Interviewer: A tryptophan on a strand stands out at this site on molybdopterin synthase catalytic subunit 2 from Mycobacterium.

The target sequence is: MTSAGTGPDGVTAVYHDAVVRAAIEAAPIDVGRYQQLADNPAAGALVTFVGAVRDHDRGRRVVALEYSAHPIAQAVLGRVAGDVAHAHRGVCGIAAAHRVGRLDVGEVALCVVVAAEHRRQAFGACRALVEAVKRDLPVWKLQVFTDSENEWVGAP

The starting 80-residue minibinder is: MTEFERLLAGLLDPGLPDEAFLRTQNQVNDFINSPEFDRENFEKLKKTVEKMKKMDLTPDRQYFLNFLMRVVARIEKALQ

A model of the two together, with the target as the first chain:
Amino acid sequence: MTSAGTGPDGVTAVYHDAVVRAAIEAAPIDVGRYQQLADNPAAGALVTFVGAVRDHDRGRRVVALEYSAHPIAQAVLGRVAGDVAHAHRGVCGIAAAHRVGRLDVGEVALCVVVAAEHRRQAFGACRALVEAVKRDLPVWKLQVFTDSENEWVGAP
Amino acid sequence: MTEFERLLAGLLDPGLPDEAFLRTQNQVNDFINSPEFDRENFEKLKKTVEKMKKMDLTPDRQYFLNFLMRVVARIEKALQ
Repeated sequence: MTSAGTGPDGVTAVYHDAVVRAAIEAAPIDVGRYQQLADNPAAGALVTFVGAVRDHDRGRRVVALEYSAHPIAQAVLGRVAGDVAHAHRGVCGIAAAHRVGRLDVGEVALCVVVAAEHRRQAFGACRALVEAVKRDLPVWKLQVFTDSENEWVGAP
Repeated sequence: MTEFERLLAGLLDPGLPDEAFLRTQNQVNDFINSPEFDRENFEKLKKTVEKMKKMDLTPDRQYFLNFLMRVVARIEKALQ
């Protein structure tokens, strides 16, 4: 059985039906919702990656991040997700989001969910998509600190 | 030429294809948020930003310049 995901918003996933959502989110990402969107009856595996704001970077305490996005970022996310789906046989659902605006410690910056027939394709596609996002998605971060102990104030 | 200097030169190259420019933007942002970003490299960033402000950038590339200007302004305020 060929598992071609059906995208409810097919308009944004020109390359592949498996991409059911690719979004730049200004509000907190609901990981559970993304898992439900990507899930598919044909899938034997569902893999989720969550990139969250850590409480430290390079030994410094981090209180927040700010993410900015180029207006094309959502289209790029859809394209890279589609490319991953084309490259990974058996992928039947992808839902991915990157958060923008101010994020506090513990908030989700990136959520990628891949549903695939078997676990190998799900893990492989998920990793490939995370790497493609880091490489190609035009979303830029600026760290926010509250203490002044850093000798070089612009560096985390 | 250091890695960061090479990245900054890419921002100043109007002939750089758009796909390569997007990757350069992300690599610059990664470097700015890395341990290697120091005062010396901040001065290089500032010089590059001033050069970019004088270029006839496409609207797409202007968004990254606007971001870098915010980075510079925040760091300069903190150094006061």

How does the binder meet that tryptophan?

Designer: It surrounds target W140 with Q25, N26 and N29 from helix 2, and F64 and F67 from helix 4. Another group of binder side chains gathers around target W152. These structures, and every gain, loss or tie, are computed estimates rather than measurements. Each step mutates the best binder so far, called the reference.

Interviewer: Would D60->R disrupt binding to the target?

Designer: Yes, predicted binding is badly disrupted. In helix 4, D60 rests against target H70 and makes a backbone hydrogen bond to it. Arginine may be too long here, but the variant has no reliable pose to inspect.

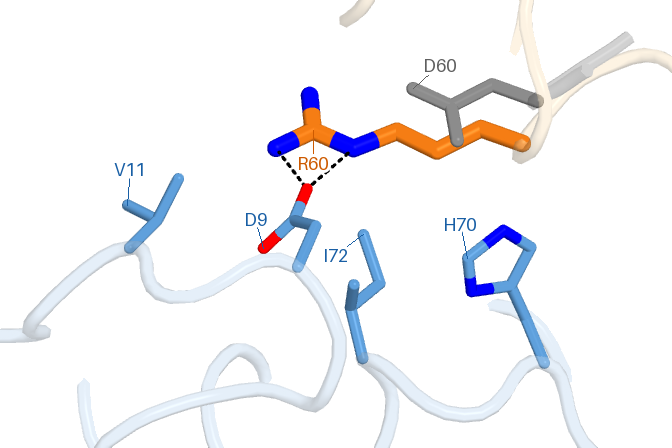
D60->R near target H70 and I72, with the old side chain gray, the new one orange and target residues blue. The close-ups each come from a single predicted structure, whose polar contacts are dashed; the text follows the consensus of the predictions, so the two can differ.

Interviewer: Say we introduce D30->K, N33->E and D60->S. Gain, loss or no real change?

Designer: A large predicted loss, with the binder's placement uncertain. In helix 2, D30 forms a salt bridge with target K134, and N33 hydrogen-bonds to the backbone of target K141. A lysine could repel K134, though the mutations' effects are mixed together.

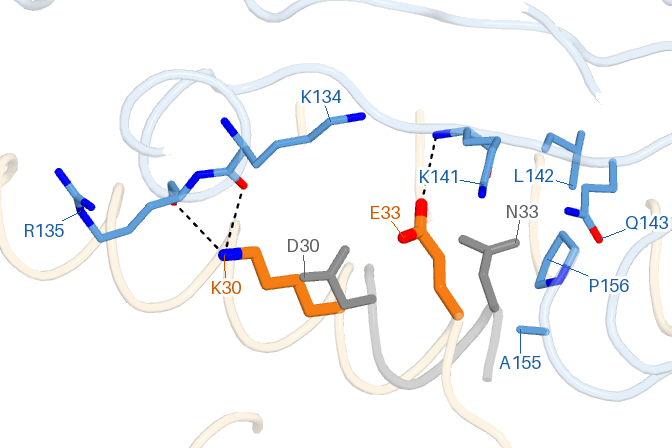
N33->E and D30->K with target K134, R135, K141 and Q143.

Interviewer: Does the variant with R23->L, R39->L and F42->I hold on as well as before?

Designer: No, it is expected to hold less well, and its pose is doubtful. Binder R23 pairs with target D136, while R39 and F42 in helix 3 lie against target W152. The replacements offer neither charge nor a flat face for stacking, which may explain the drop.

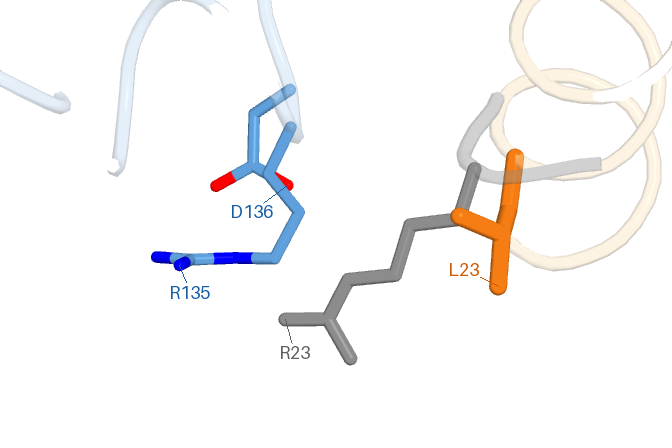
R23->L beside target R135 and D136.

Interviewer: Does D60->S alone improve affinity?

Designer: Yes, predicted affinity improves, making this the reference. Serine keeps the backbone hydrogen bond to target H70 and adds one through its side chain, so a small hydroxyl seems to suit the histidine. That points to the helix 2 mutations as the trouble in the earlier trio containing D60->S.

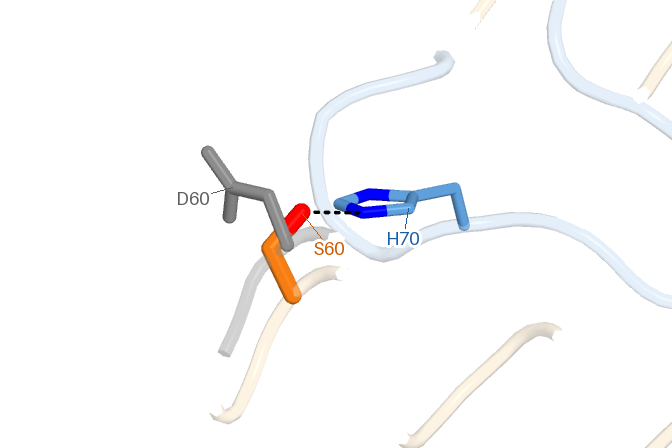
D60->S beside target H70.

Interviewer: Would D38->G, S60->D and R70->E disrupt binding?

Designer: Yes, severely, with no dependable complex predicted. Loop residue D38 only grazes target W152, but S60->D undoes the last gain. R70 in helix 4 also pairs with target E66 and hydrogen-bonds to target S68, so glutamate could bring repulsion.

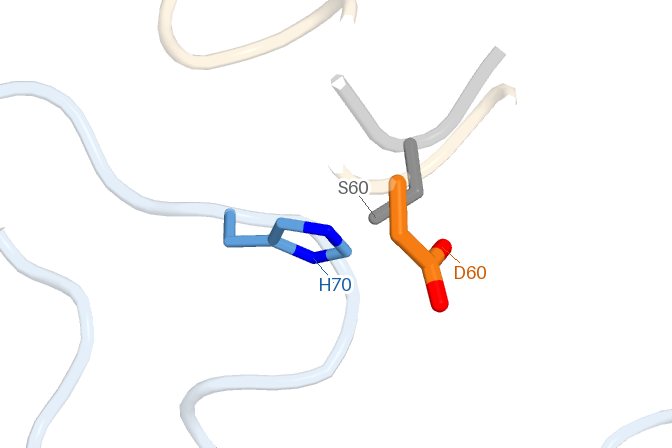
S60->D beside target H70.

Interviewer: Say we make F37->G and I75->V. Gain, loss or neither?

Designer: A computed loss. Loop residue F37 presses against target W152 and makes a backbone hydrogen bond to it, whereas glycine merely brushes target A155. In helix 4, valine keeps I75's contact with W152, so the missing ring is the likelier cause.

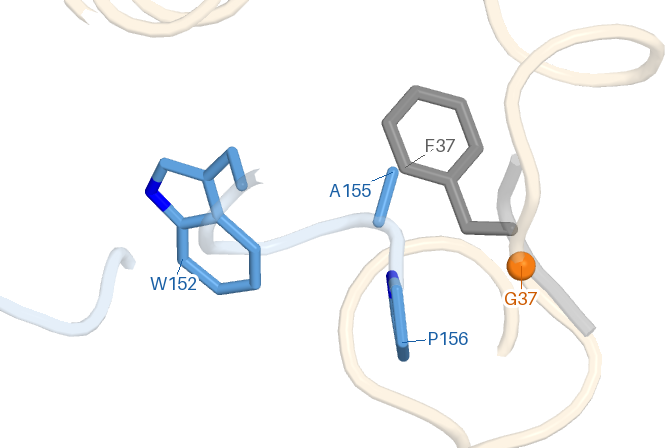
F37->G with target W152, A155 and P156.

Interviewer: Does the F64->W variant hold on as well?

Designer: No, its predicted hold is far weaker. Both rings sit against target W140, so the contacts don't explain it. Perhaps the larger one crowds its neighbours.

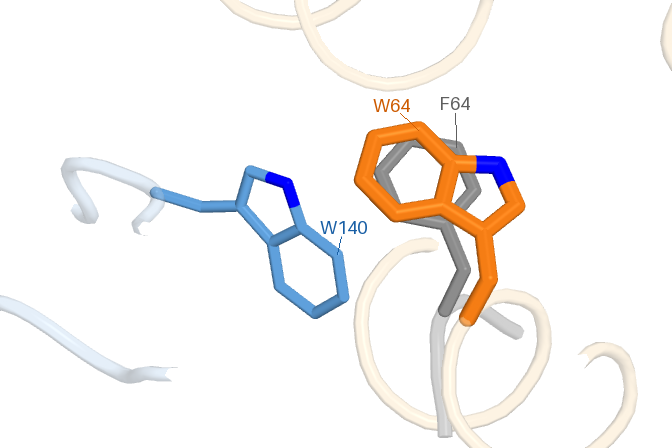
F64->W beside target W140.

Interviewer: Does S34->D improve affinity?

Designer: No, modelled affinity is steady, and the reference stays. This loop serine hardly reaches target R58, and aspartate finds no lasting partner despite its complementary charge.

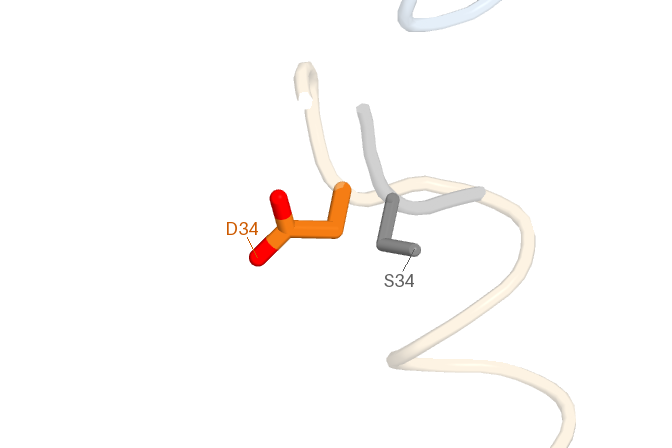
S34->D, with no target residue close enough to draw.

Interviewer: Would D38->E disrupt binding?

Designer: No, predicted binding looks undisturbed. Either acid just skims target W152, so the extra length seems to offer nothing. D38 stays.

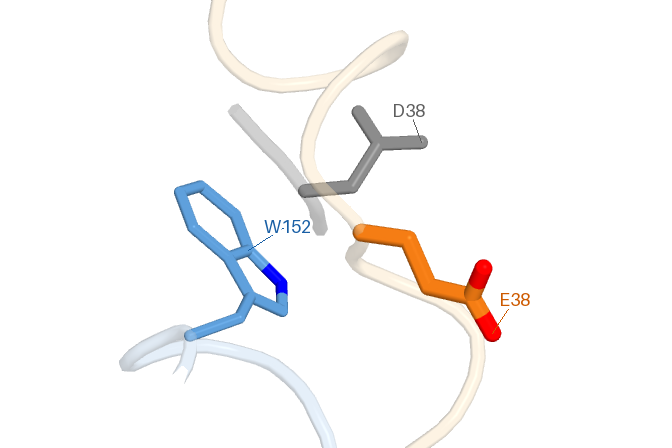
D38->E beside target W152.

Interviewer: Say we combine P35->G, D56->K and P59->K. Gain, loss or no real change?

Designer: A predicted gain, and all three enter the reference. Loop position 35 grazes target R58 before and after, while loop position 56 and helix 4 position 59 make no steady contact. Altered flexibility or overall charge might help, but the contacts leave it unexplained.

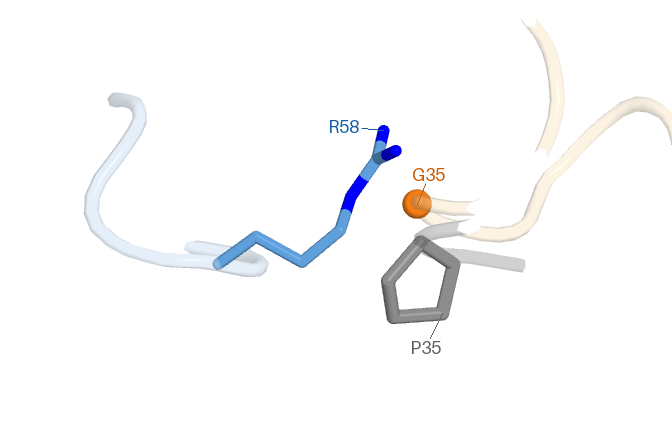
P35->G near target R58.

Interviewer: With N29->G, F42->L and S60->E, does the binder hold on as well?

Designer: No, the computed hold is much poorer, with no trustworthy pose. N29 lies against target W140 and hydrogen-bonds to the backbone of target K141, and glycine removes that side chain. The F42 ring at target W152 and the S60 hydroxyl at target H70 also go, so any could matter.

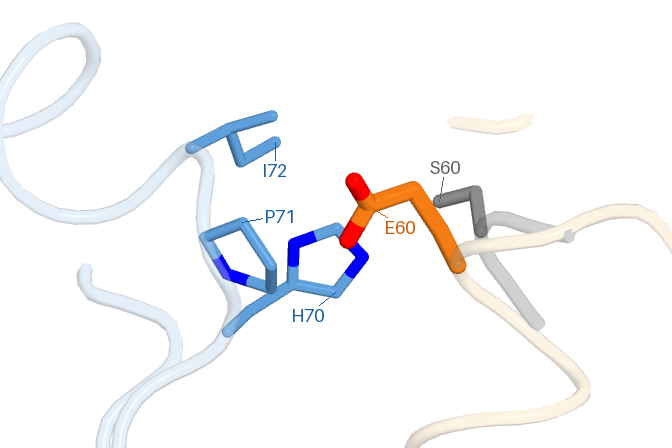
S60->E, laid onto the earlier design's pose, with target H70, P71 and I72.

Interviewer: Do A9->E and Y63->V improve affinity?

Designer: No, predicted affinity drops. Position 9 in helix 1 has no stable contact either way. In helix 4, valine keeps tyrosine's contacts with target H70 and P71 and adds target W140, against which binder Q25 now settles. Those contacts don't account for a loss.

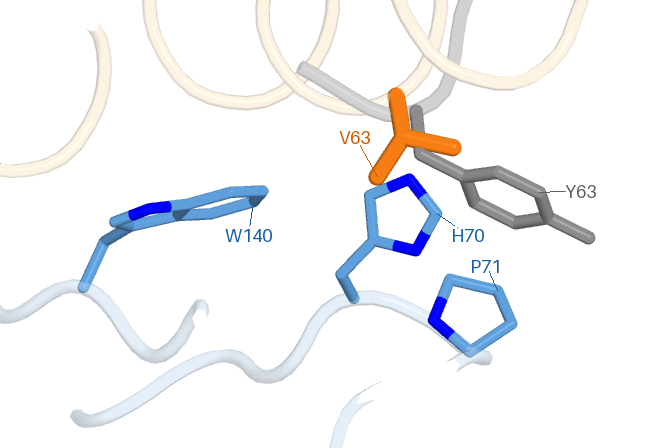
Y63->V with target H70, P71 and W140.

Interviewer: Would N33->R and R74->H disrupt binding?

Designer: Yes, predicted binding falls sharply, and the pose is unresolved. Arginine may fit poorly where N33 meets the positively charged target K141. In helix 4, R74 forms a salt bridge with target E66 and leans on target L142, a role the shorter, mostly neutral histidine probably cannot fill.

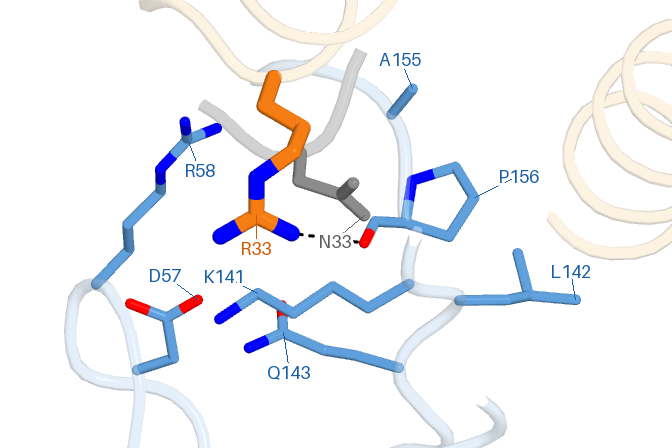
N33->R with target D57, R58, K141 and Q143.

Interviewer: Say we introduce Y63->V, M69->E and R70->E. Gain, loss or neither?

Designer: No real change is predicted, so the reference stands. V63 and Q25 again meet target W140, and position 69 in helix 4 has no steady partner. E70 loses arginine's hydrogen bond to target S68 and sits near the like-charged target E66. Opposing effects may cancel.

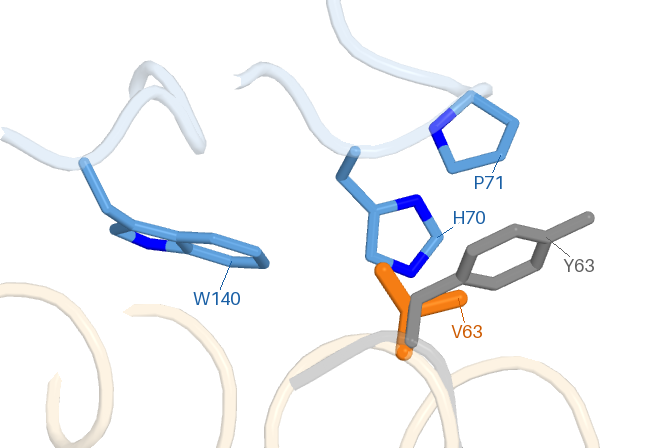
Y63->V beside target H70, P71 and W140.

Interviewer: Does the variant with Q27->R and Y63->V hold on as well?

Designer: No, it is expected to hold far less well. V63 and Q25 gain the same contacts with target W140, and neither residue at position 27 in helix 2 steadily engages the target. The contacts reveal no cause.

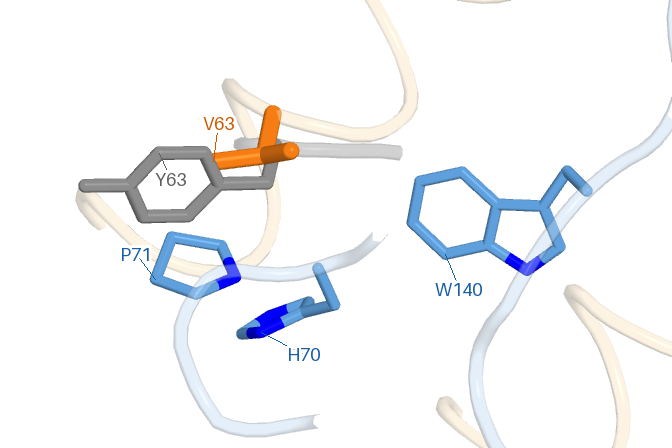
Y63->V near target H70, P71 and W140.

Interviewer: Do Q25->L and N33->D improve affinity?

Designer: No, computed affinity drops steeply, despite new contacts. L25 and Y63 pack against target W140, and D33 gains a salt bridge to target K141 and a hydrogen bond to target Q143. But D33 lies near the acidic target D57 and loses the bond to K141's backbone. Unlike asparagine, aspartate's side chain cannot donate a hydrogen bond, which may matter, though leucine could share the blame.

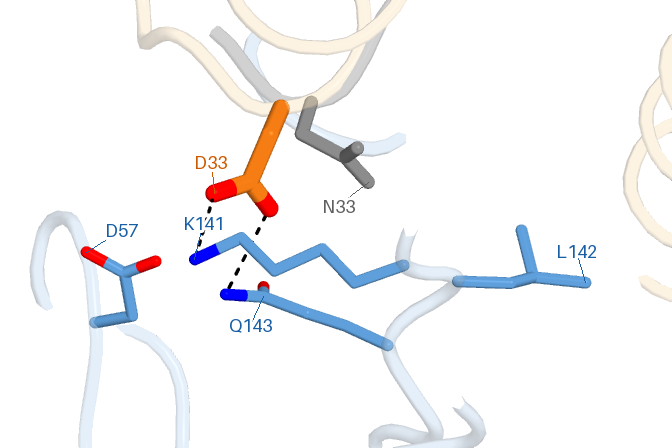
N33->D with target D57, K141, L142 and Q143.

Interviewer: Would Q25->G and Y63->V disrupt binding?

Designer: No, predicted binding is greatly enhanced, and this becomes the reference. Glycine gives up Q25's faint touch on target W140, V63 meets target H70, P71 and W140, and binder L22 now reaches H70. Every earlier V63 variant retains Q25, so removing that side chain may let the helices seat better. Neither mutation is tested alone.

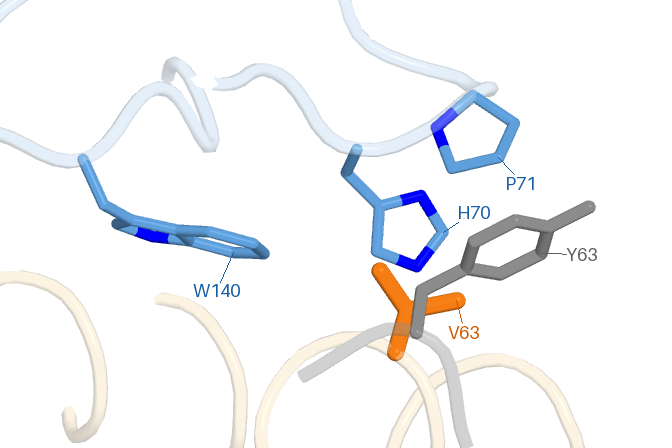
Y63->V alongside target H70, P71 and W140.

Interviewer: Which design is best overall?

Designer: That one, predicted to bind far better than the start. It carries Q25->G, P35->G, D56->K, P59->K, D60->S and Y63->V.

Its sequence is: MTEFERLLAGLLDPGLPDEAFLRTGNQVNDFINSGEFDRENFEKLKKTVEKMKKMKLTKSRQVFLNFLMRVVARIEKALQ

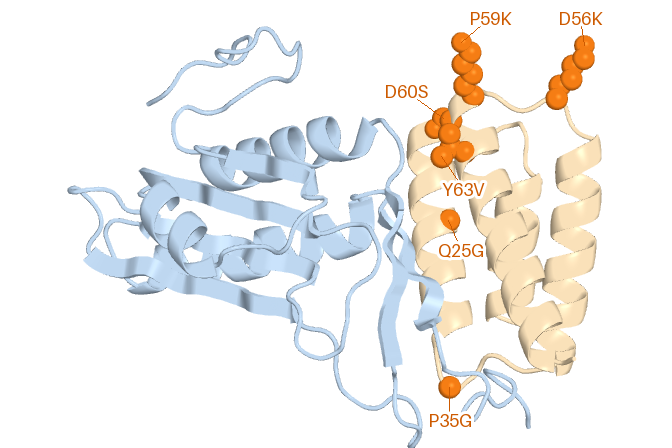
The whole final complex, with the target pale blue, the binder pale orange and side chains that differ from the start as orange spheres.

Interviewer: What does this target want from a binder?

Designer: The predictions favor cover for both tryptophans: binder V63, F64 and F67 at target W140, and binder F37, R39, F42, I75 and L79 at target W152. They retain neutral amides at binder positions 26, 29 and 33 to bond with the target's backbone, and arginines at 23, 70 and 74 facing target D136 and E66, though R70 is replaceable in one combination. Beside target H70 they favor a small hydroxyl at binder position 60, with L22 packing nearby. Valine at 63 comes out ahead only alongside glycine at 25.

They disfavor arginine at 60 and tryptophan at 64. Less certainly, because the mutations come in groups, they also argue against charge at 33, reversing the charge at 30, and removing the rings at 37 and 42.